# Changing a minibinder against 2,3-dehydroadipyl-CoA hydratase

The target is 2,3-dehydroadipyl-CoA hydratase from Bacillota, possibly a single domain of it.

Target sequence: MEYENFKLEIDEQGIALFTADRPEKMNALNDKSWAEINDFFFWADQSDEVKVVIITGAGSKAFIAGADLNSLKVKKPTDCLGGAGQKALNRIQKCSKPVIAAVNGYAFGGGCETAIACDFRVVSENALFALPETGLGILPGAGGTQRLSRLIGLGRAMDVILMGRKIGAEEAVEIGLATKCVPQQELLLEAKKMAGKLIAKGPVALRIAKQVVIASLSSSQETGELLEMLALSTLCGTEDKMEGVSSFLEKRTPDYRGK

The site is mostly helical and lies mainly toward the C-terminus, mixing nonpolar side chains with polar and charged ones. An 87-residue minibinder meets it chiefly through two helices.

Starting design: MDDEYSLDDIIRALKRLARIMRKLDGEYAELAKEAMIELFSKFGLSEFDEFAEELAEIMEEPPDEEYDEKVDRVLERFDREARAALR

Predicted complex (target, then binder):
């Protein structure tokens, strides 16, 4: 597949590296960018070639440093009601495969929203998260108001969203926004190491588990517990359950087949 | 019914299971069916096992544009019949 604003590379292990590739624009997202995110994650969710996705930014300065303000300037209220950004980033969250943000620098506005829509964040030392939209008379429109508060708590989210406070790489790890901070030249290696750990797990178990966790955002605990029971019962009948248990008891590497 | 879990909780969980199964190959539909039947047995709903079978039939086929609507129709019928029987 070829993209205009992104570069896609998929290796033989099933790691898809999806790179925002407008470094001269700090990888800022335009309407085509949102469409490409939506299309890629829809395809990746269904593809046998993809087991884990890493999303990152080209260059050394930015992960993704915003969205196209010229497009926003001309939008009317009705144009905003189906937001391409919300749809694209919801596609990431709904993707049944794990998604790692390798945050290689500035994650501003839509870039911050992209990073927090992913399942994991690994950051380089120069990473910086911000949602500066209220300084433009608007708010984060691609899910940042909902995802950030859930990830770091209401108080910290108010500081970021209302006051424009920026979160650096070390703080991101301290508060649980990111898993790990590494030097920039080690970032992709660390993200691929994390992806390899995920690939070593039962693939159906991972895909079901992610969706059950995500369901907690919009279901009662009681509904979520019943879903968990159904999911576990379904997985217990798979061949991979037997392979996982047998390989552990036999002290060997499992050979998961997704069955 | 267990006073920790309502019929509404069960219906919502079944709907979410169907959404999860939509993203998987239909080969897991039989396992999902057995899980739903076991859940029904746990909650005294075994007379409604045909609804688990109907949901599994939807899950077994490649999903189409009508997938969610088909699931909703089955669950609406289950809701009505189960409520009537619990009265």
């Amino acid at each position: 597949m070829e993209y205009e604003n992104f570069k896609l590379e998929i290796d033989e292990q099933g790691i898809a590296l999806f790179t925002a590739d407008r470094p001269e624009k700090m990888n800022a997202l335009n309407d085509k960018s949102w469409a490409e995110i939506n299309d890629f994650f829809f395809w990746a969710d269904q593809s046998d070639e993809v087991k884990v996705v890493i999303i990152t930014g080209a260059g050394s300065k930015a992960f993704i440093a915003g969205a196209d303000l010229n497009s926003l300037k001309v939008k009317k209220p009705t144009d905003c009601l189906g937001g391409a950004g919300q749809k694209a980033l919801n596609r990431i969250q709904k993707c049944s495969k794990p998604v790692i943000a390798a945050v290689n620098g500035y994650a501003f506005g839509g870039g911050c929203e992209t990073a927090i829509a992913c399942d994991f964040r690994v950051v380089s030392e120069n990473a910086l998260f911000a949602l500066p939209e209220t300084g433009l008379g608007i708010l984060p429109g691609a899910g940042g108001t909902q995802r950030l508060s859930r990830l770091i708590g209401l108080g910290r989210a108010m500081d970021v969203i209302l006051m424009g406070r920026k979160i650096g790489a070390e703080e991101a790890v301290e508060i649980g926004l990111a898993t790990k901070c590494v030097p920039q030249q080690e970032l992709l290696l660390e993200a691929k190491k994390m992806a390899g750990k995920l690939i070593a797990k039962g693939p159906v178990a991972l895909r079901i588990a992610k969706q059950v966790v995500i369901a907690s955002l919009s279901s009662s605990q009681e509904t979520g517990e019943l879903l968990e029971m159904l999911a576990l019962s379904t997985l217990c009948g798979t061949e991979d359950k037997m392979e996982g248990v047998s390989s552990f008891l036999e002290k060997r590497t499992p050979d998961y087949r997704g069955k | 019914m267990d006073d920790e879990y309502s019929l509404d909780d069960i219906i919502r969980a079944l709907k979410r299971l169907a959404r999860i199964m939509r993203k998987l190959d239909g080969e897991y539909a039989e396992l999902a069916k057995e899980a739903m039947i076991e859940l029904f047995s746990k909650f005294g709903l075994s007379e409604f096992d045909e609804f688990a079978e109907e949901l599994a039939e939807i899950m077994e086929e490649p999903p189409d544009e009508e997938y969610d609507e088909k699931v909703d129709r089955v669950l609406e019928r289950f809701d009505r019949e189960a409520r009537a029987a619990l009265r």

All structures and binding outcomes here are computed, and none is measured. Each step alters the best design so far and is compared with it.

## Step 1: Y28F

Could Y28F strengthen binding to the target?

Prediction: Yes, it likely boosts binding. In binder helix 2, Y28 rests against target V204, T238 and K259 and hydrogen-bonds to the G258 backbone. Phenylalanine gives up that bond but keeps the other contacts, suggesting that the ring matters more than its hydroxyl. The change is kept.

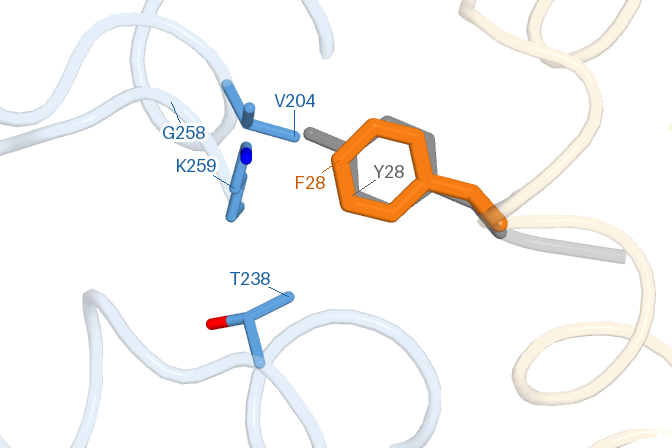
Y28F beside target V204, T238, G258 and K259, with the old side chain gray, the new one orange and target residues blue. In every panel, a dashed line is a polar contact in that particular model; a bond that most other predictions lack is treated as absent in the text.

## Step 2: D9H+R12D+L24F+L39I

How does D9H+R12D+L24F+L39I affect binding?

Prediction: Favourably, with modelled binding improving. In binder helix 1, F24 adds target V204 to the R207 and I208 contacts leucine made. In helix 2, I39 adds target M229 while keeping L230. H9 stays against target E222 without aspartate's hydrogen bond to T223, which position 12 still touches. Binder K23 gains target Q211, and binder R16 loses target A215.

Broader nonpolar contact may explain the gain, though no single change can be credited. All four carry forward.

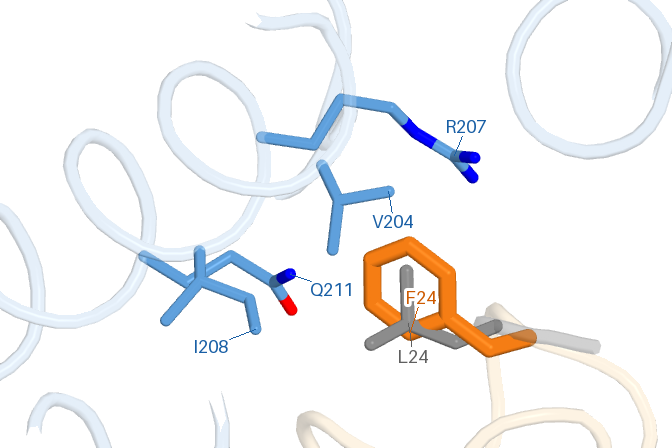
L24F with target V204, R207, I208 and Q211.

## Step 3: H9W+D12Y+R16V+I20L

What happens to binding when the binder carries H9W+D12Y+R16V+I20L?

Prediction: Binding probably deteriorates sharply, and no reliable complex emerges. All four positions lie in binder helix 1. Valine cannot reproduce R16's hydrogen bonds to target S218, and leucine reshapes the side chain facing target I208, Q211 and L227. Bulky rings at 9 and 12 might also crowd target E222 and T223. Any could be responsible, and the set is discarded.

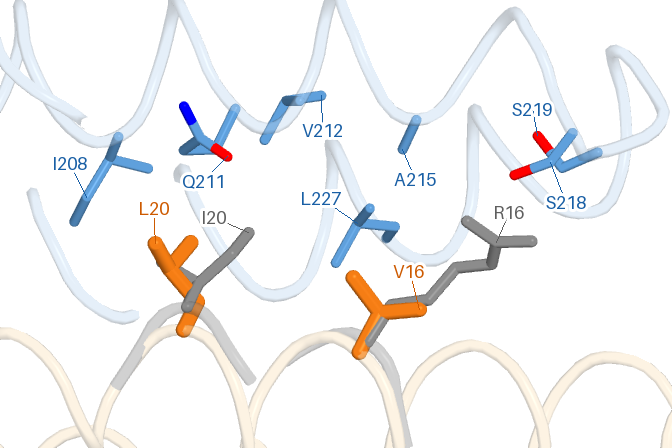
R16V and I20L near target I208, Q211, S218, S219 and L227.

## Step 4: K23P

Would the K23P variant lose grip on the target?

Prediction: No, its expected grip stays about the same. K23, late in binder helix 1, forms a salt bridge with target D45, hydrogen-bonds to K94 and R207, and touches Q211. Proline retains only a contact with D45, while binder I20 picks up target V212. The lysine's polar network seems dispensable, but proline offers no advantage and is not adopted.

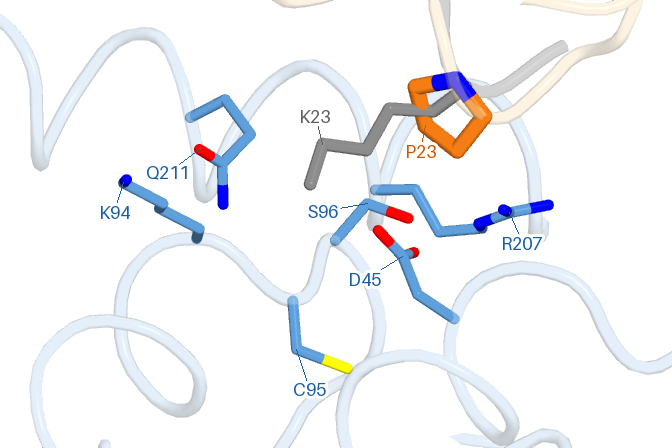
K23P among target D45, K94, R207 and Q211.

## Step 5: I10L+D25N

What happens to affinity when I10L+D25N is introduced?

Prediction: Computed affinity rises. In binder helix 1, I10 only grazes target L226, whereas leucine settles against it, perhaps because its branch sits farther from the backbone. D25N removes a charge from a binder loop that has no lasting target contact either way. The leucine offers the more visible explanation, but the two are not separated. Both are kept.

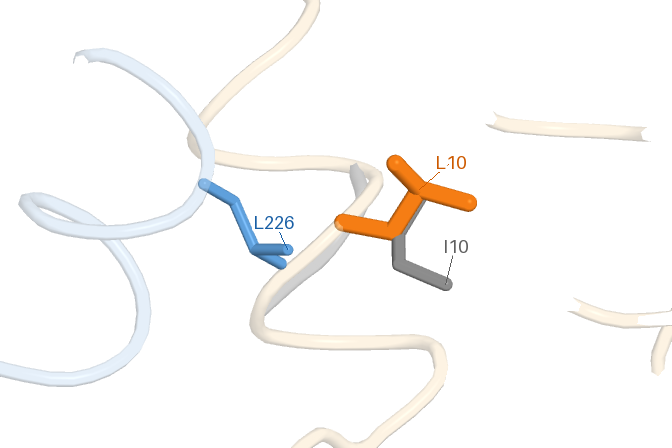
I10L next to target L226.

## Step 6: L31Q

Could L31Q make the binder hold the target more strongly?

Prediction: No, binding likely stays level. L31 in binder helix 2 lies against target T234, G237 and T238. Glutamine loses T238 but adds a hydrogen bond to the G237 backbone, plausibly an even trade on this partly polar patch. Leucine stays.

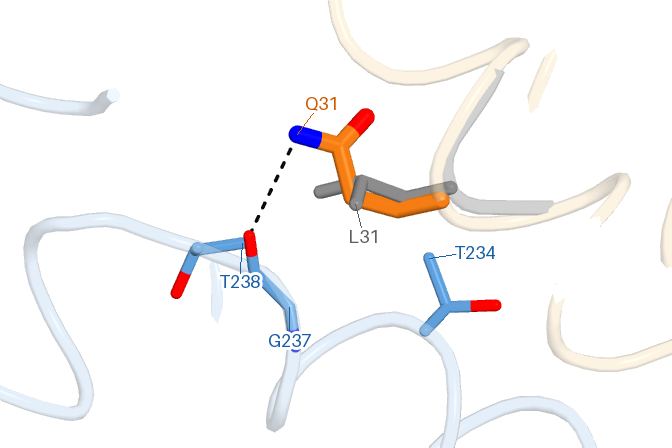
L31Q with target T234, G237 and T238.

## Step 7: A13L

What is the effect of A13L on binding?

Prediction: Strongly unfavourable, with no dependable binding pose. A13 in binder helix 1 sits against target L226 and L227. Leucine suits these neighbours chemically, so the likely problem is size: the helices seem to approach too closely for much more than a methyl group. Alanine remains.

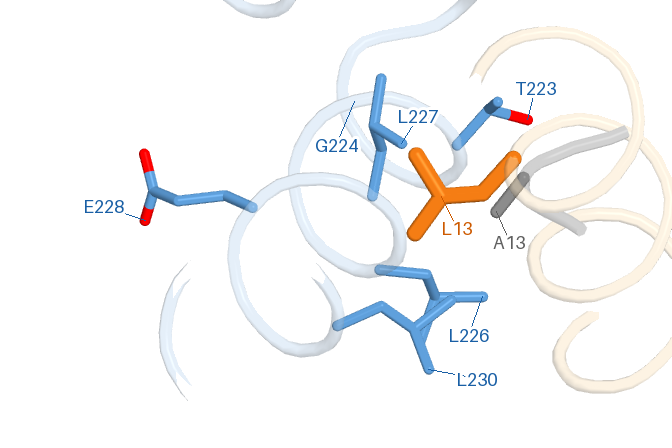
A13L, laid onto the earlier design's pose, near target T223, L226, L227 and L230.

## Step 8: K23P+L31Q

How does binding respond when the binder carries K23P+L31Q?

Prediction: It probably stays level. Binder P23 again keeps only target D45, and binder Q31 swaps target T238 for the G237 backbone bond. Binder I20 gains target V212, while binder M21 loses target T234. Two individually neutral changes remain neutral together, and the pair is set aside.

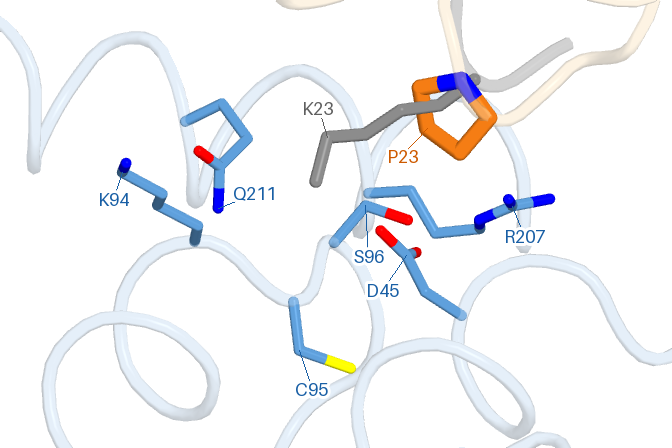
K23P beside target D45, K94, R207 and Q211.

## Step 9: E4R+Y5F+L31T+A35V

Would E4R+Y5F+L31T+A35V loosen the binder's grip?

Prediction: Yes, the modelled grip loosens. In the binder's N-terminal loop, R4 gains a salt bridge to target E225, while F5 keeps tyrosine's packing but loses its hydrogen bond to E225. In helix 2, the shorter T31 retains target T234 but not G237 or T238. V35 touches target L230 and S233 as alanine did, and binder I39 loses target M229.

The new salt bridge apparently cannot offset the rest, and the set is dropped.

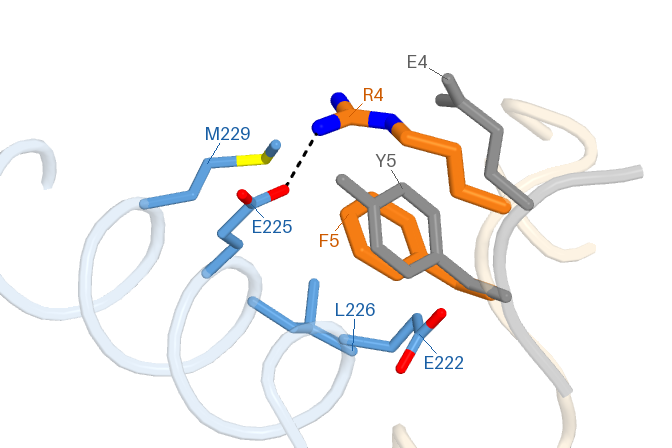
E4R and Y5F with target E222, E225, L226 and M229.

## Step 10: F28L+A32D

How does affinity change with F28L+A32D?

Prediction: Computed affinity falls steeply. In binder helix 2, L28 keeps target V204 but loses the ring's contacts with T238 and K259. A32 brushes target T234, whereas aspartate finds no steady partner, and binder A35 loses target L230. The missing ring, the added charge or both may unsettle this helix. Neither change is retained.

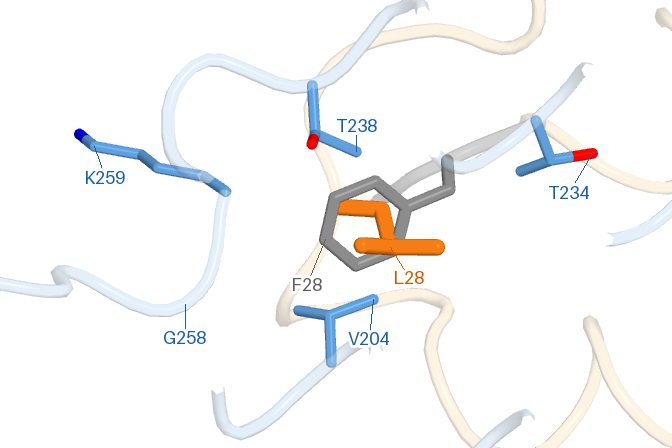
F28L among target V204, T234, T238 and K259.

## Step 11: L31Q+E65D

Could L31Q+E65D boost binding?

Prediction: No, binding likely stays about the same. Binder Q31 once more exchanges target T238 for a hydrogen bond to the G237 backbone. E65D shortens an acidic side chain in a binder loop with no sustained target contact before or after. The best design so far stands.

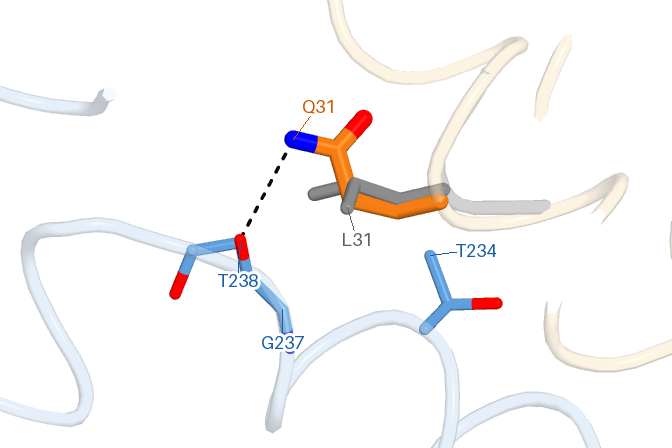
L31Q against target T234, G237 and T238.

## Step 12: K23T+L31Q+E34Q+E61P

How would you characterise the effect of K23T+L31Q+E34Q+E61P?

Prediction: Neutral, with expected binding essentially unaltered. Binder T23 gives up target D45 and K94, keeps its backbone bond to R207, touches S96 and hydrogen-bonds to Q211. Binder Q31 repeats its earlier trade, and binder L10 loses target L226. Positions 34 (helix 2) and 61 (a loop) have no steady target contact in either form. Position 23 again looks tolerant, but nothing carries forward.

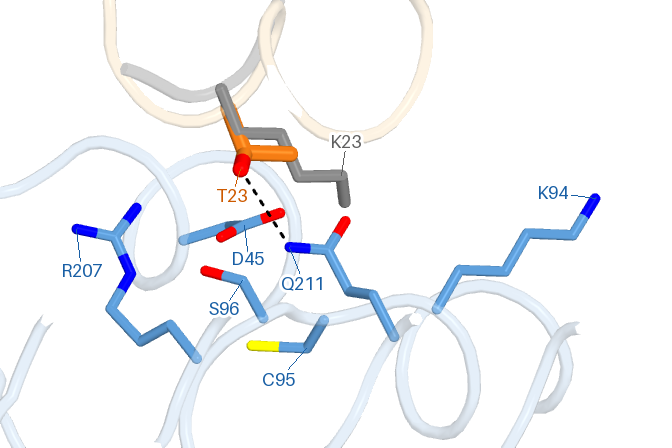
K23T with target D45, K94, S96, R207 and Q211.

## Step 13: Y5V+I20Q

What becomes of binding with Y5V+I20Q?

Prediction: It probably deteriorates greatly. Binder Y5 spans target E222, E225, L226 and M229, and the small valine holds none of them. Polar Q20 keeps target Q211 but loses isoleucine's contact with L227. Binder L10, R16 and M21 also lose target L226, S219 and T234, respectively. Stripping nonpolar contact from two places may loosen the whole interface. The pair is rejected.

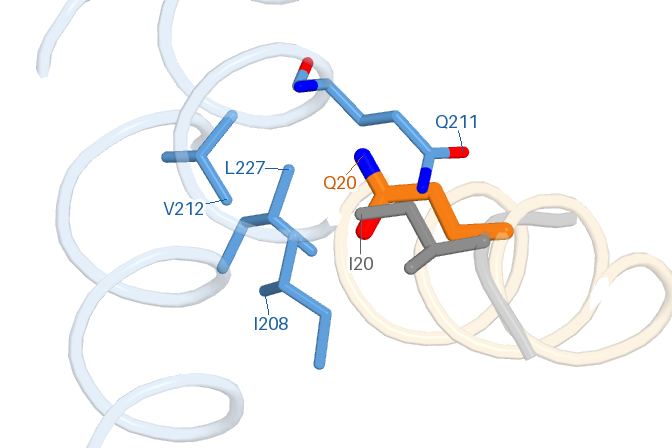
I20Q near target I208, Q211, V212 and L227.

## Step 14: Y5N+H9N+A13L+I39L

Would the Y5N+H9N+A13L+I39L variant lose grip?

Prediction: Yes, its modelled grip loosens severely, leaving no trustworthy pose. Asparagines replace binder rings that lay against target E222, and leucine reshapes position 39 beside target M229 and L230. A13L alone already causes a large predicted loss, so this step says little about the other three. None is kept.

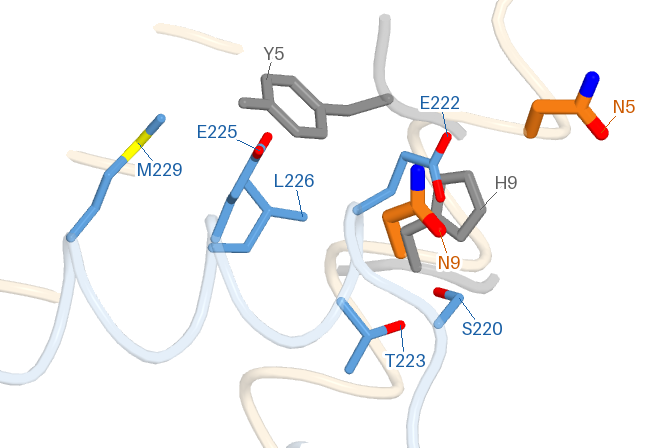
Y5N and H9N, laid onto the earlier design's pose, near target E222, E225, L226 and M229.

## Step 15: Y5I+H9Y+F24E+F28E

What happens to affinity on introducing Y5I+H9Y+F24E+F28E?

Prediction: Computed affinity drops sharply, and the binder finds no convincing placement. Binder F24 and F28 both cover target V204, with F24 also on I208. Glutamates would be costly to bury there, even with target R207 and K259 nearby. Y5I removes another ring, and H9Y enlarges the one beside target E222. The causes cannot be separated, and the set is discarded.

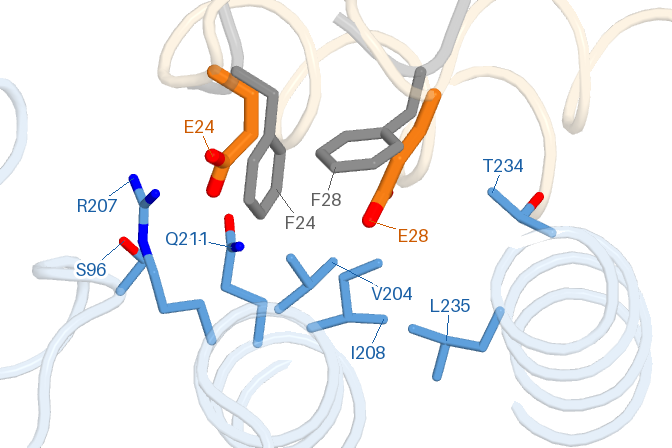
F24E and F28E, laid onto the earlier design's pose, near target V204, R207, I208 and T234.

## Step 16: A35V

Could A35V improve binding?

Prediction: No, it likely reduces binding. In binder helix 2, valine touches target L230 and S233 just as alanine does. However, binder Y5, L10 and M21 lose target M229, L226 and T234, respectively. The branched side chain may prop the surfaces apart, which could also contribute to the result in step 9. Alanine stays.

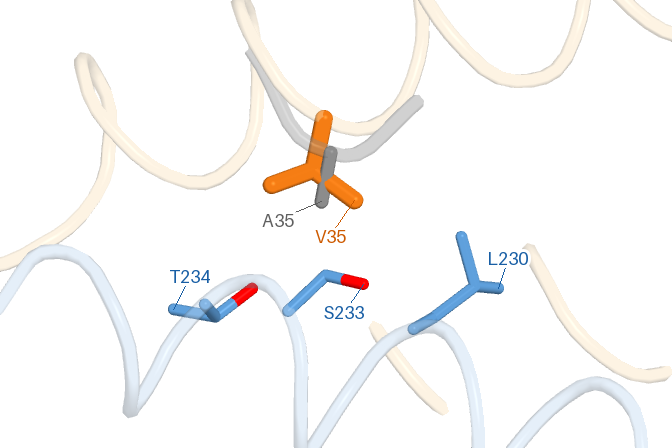
A35V with target L230, S233 and T234.

## Step 17: A13Q+R19K+I20K+E27Q

What effect does A13Q+R19K+I20K+E27Q have on binding?

Prediction: Very unfavourable, with no credible complex modelled. Binder Q13 brings bulk and polarity to the spot facing target L226 and L227, and K20 puts a charge where isoleucine met target L227. Binder R19 only skims target Q211, as binder E27 does G258 and K259. Positions 13 and 20 are therefore the likelier causes, though neither is isolated. The set is dropped.

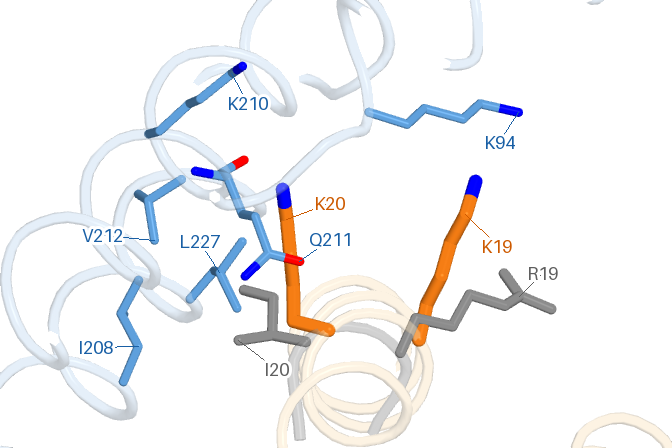
R19K and I20K, laid onto the earlier design's pose, near target K94, I208, Q211 and L227.

## The final design

The best design overall comes from step 5 and carries D9H+I10L+R12D+L24F+D25N+Y28F+L39I. It is predicted to bind far better than the start, with a confidently modelled interface.

Final design: MDDEYSLDHLIDALKRLARIMRKFNGEFAELAKEAMIEIFSKFGLSEFDEFAEELAEIMEEPPDEEYDEKVDRVLERFDREARAALR

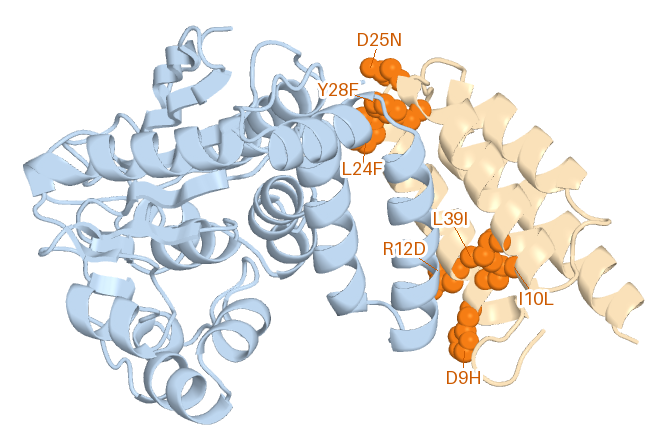
The final complex, with the target pale blue, the binder pale orange and side chains that differ from the start shown as orange spheres.

## What this target wants from a binder

The predictions favour nonpolar coverage of target L226, L227, M229 and L230, supplied by binder L10, L17, I20, I39 and F43. Within that surface, binder positions 13 and 35 favour alanine: leucine at 13 is very costly, and valine at 35 is plainly worse.

Aromatic rings are favoured at both ends, with binder F24 and F28 over target V204, and binder Y5 across target E222, E225, L226 and M229. Phenylalanine beats tyrosine at 28 on its own, while the other evidence for rings comes from combined changes. Binder R16 supplies hydrogen bonds to target S218, though their contribution is not isolated.

Binder position 23 tolerates proline or threonine, and 31 tolerates glutamine, all without predicted gain. The predictions argue against enlarging the two alanines and, less directly, against removing the rings or placing polar or charged side chains at binder positions 20, 24 and 28.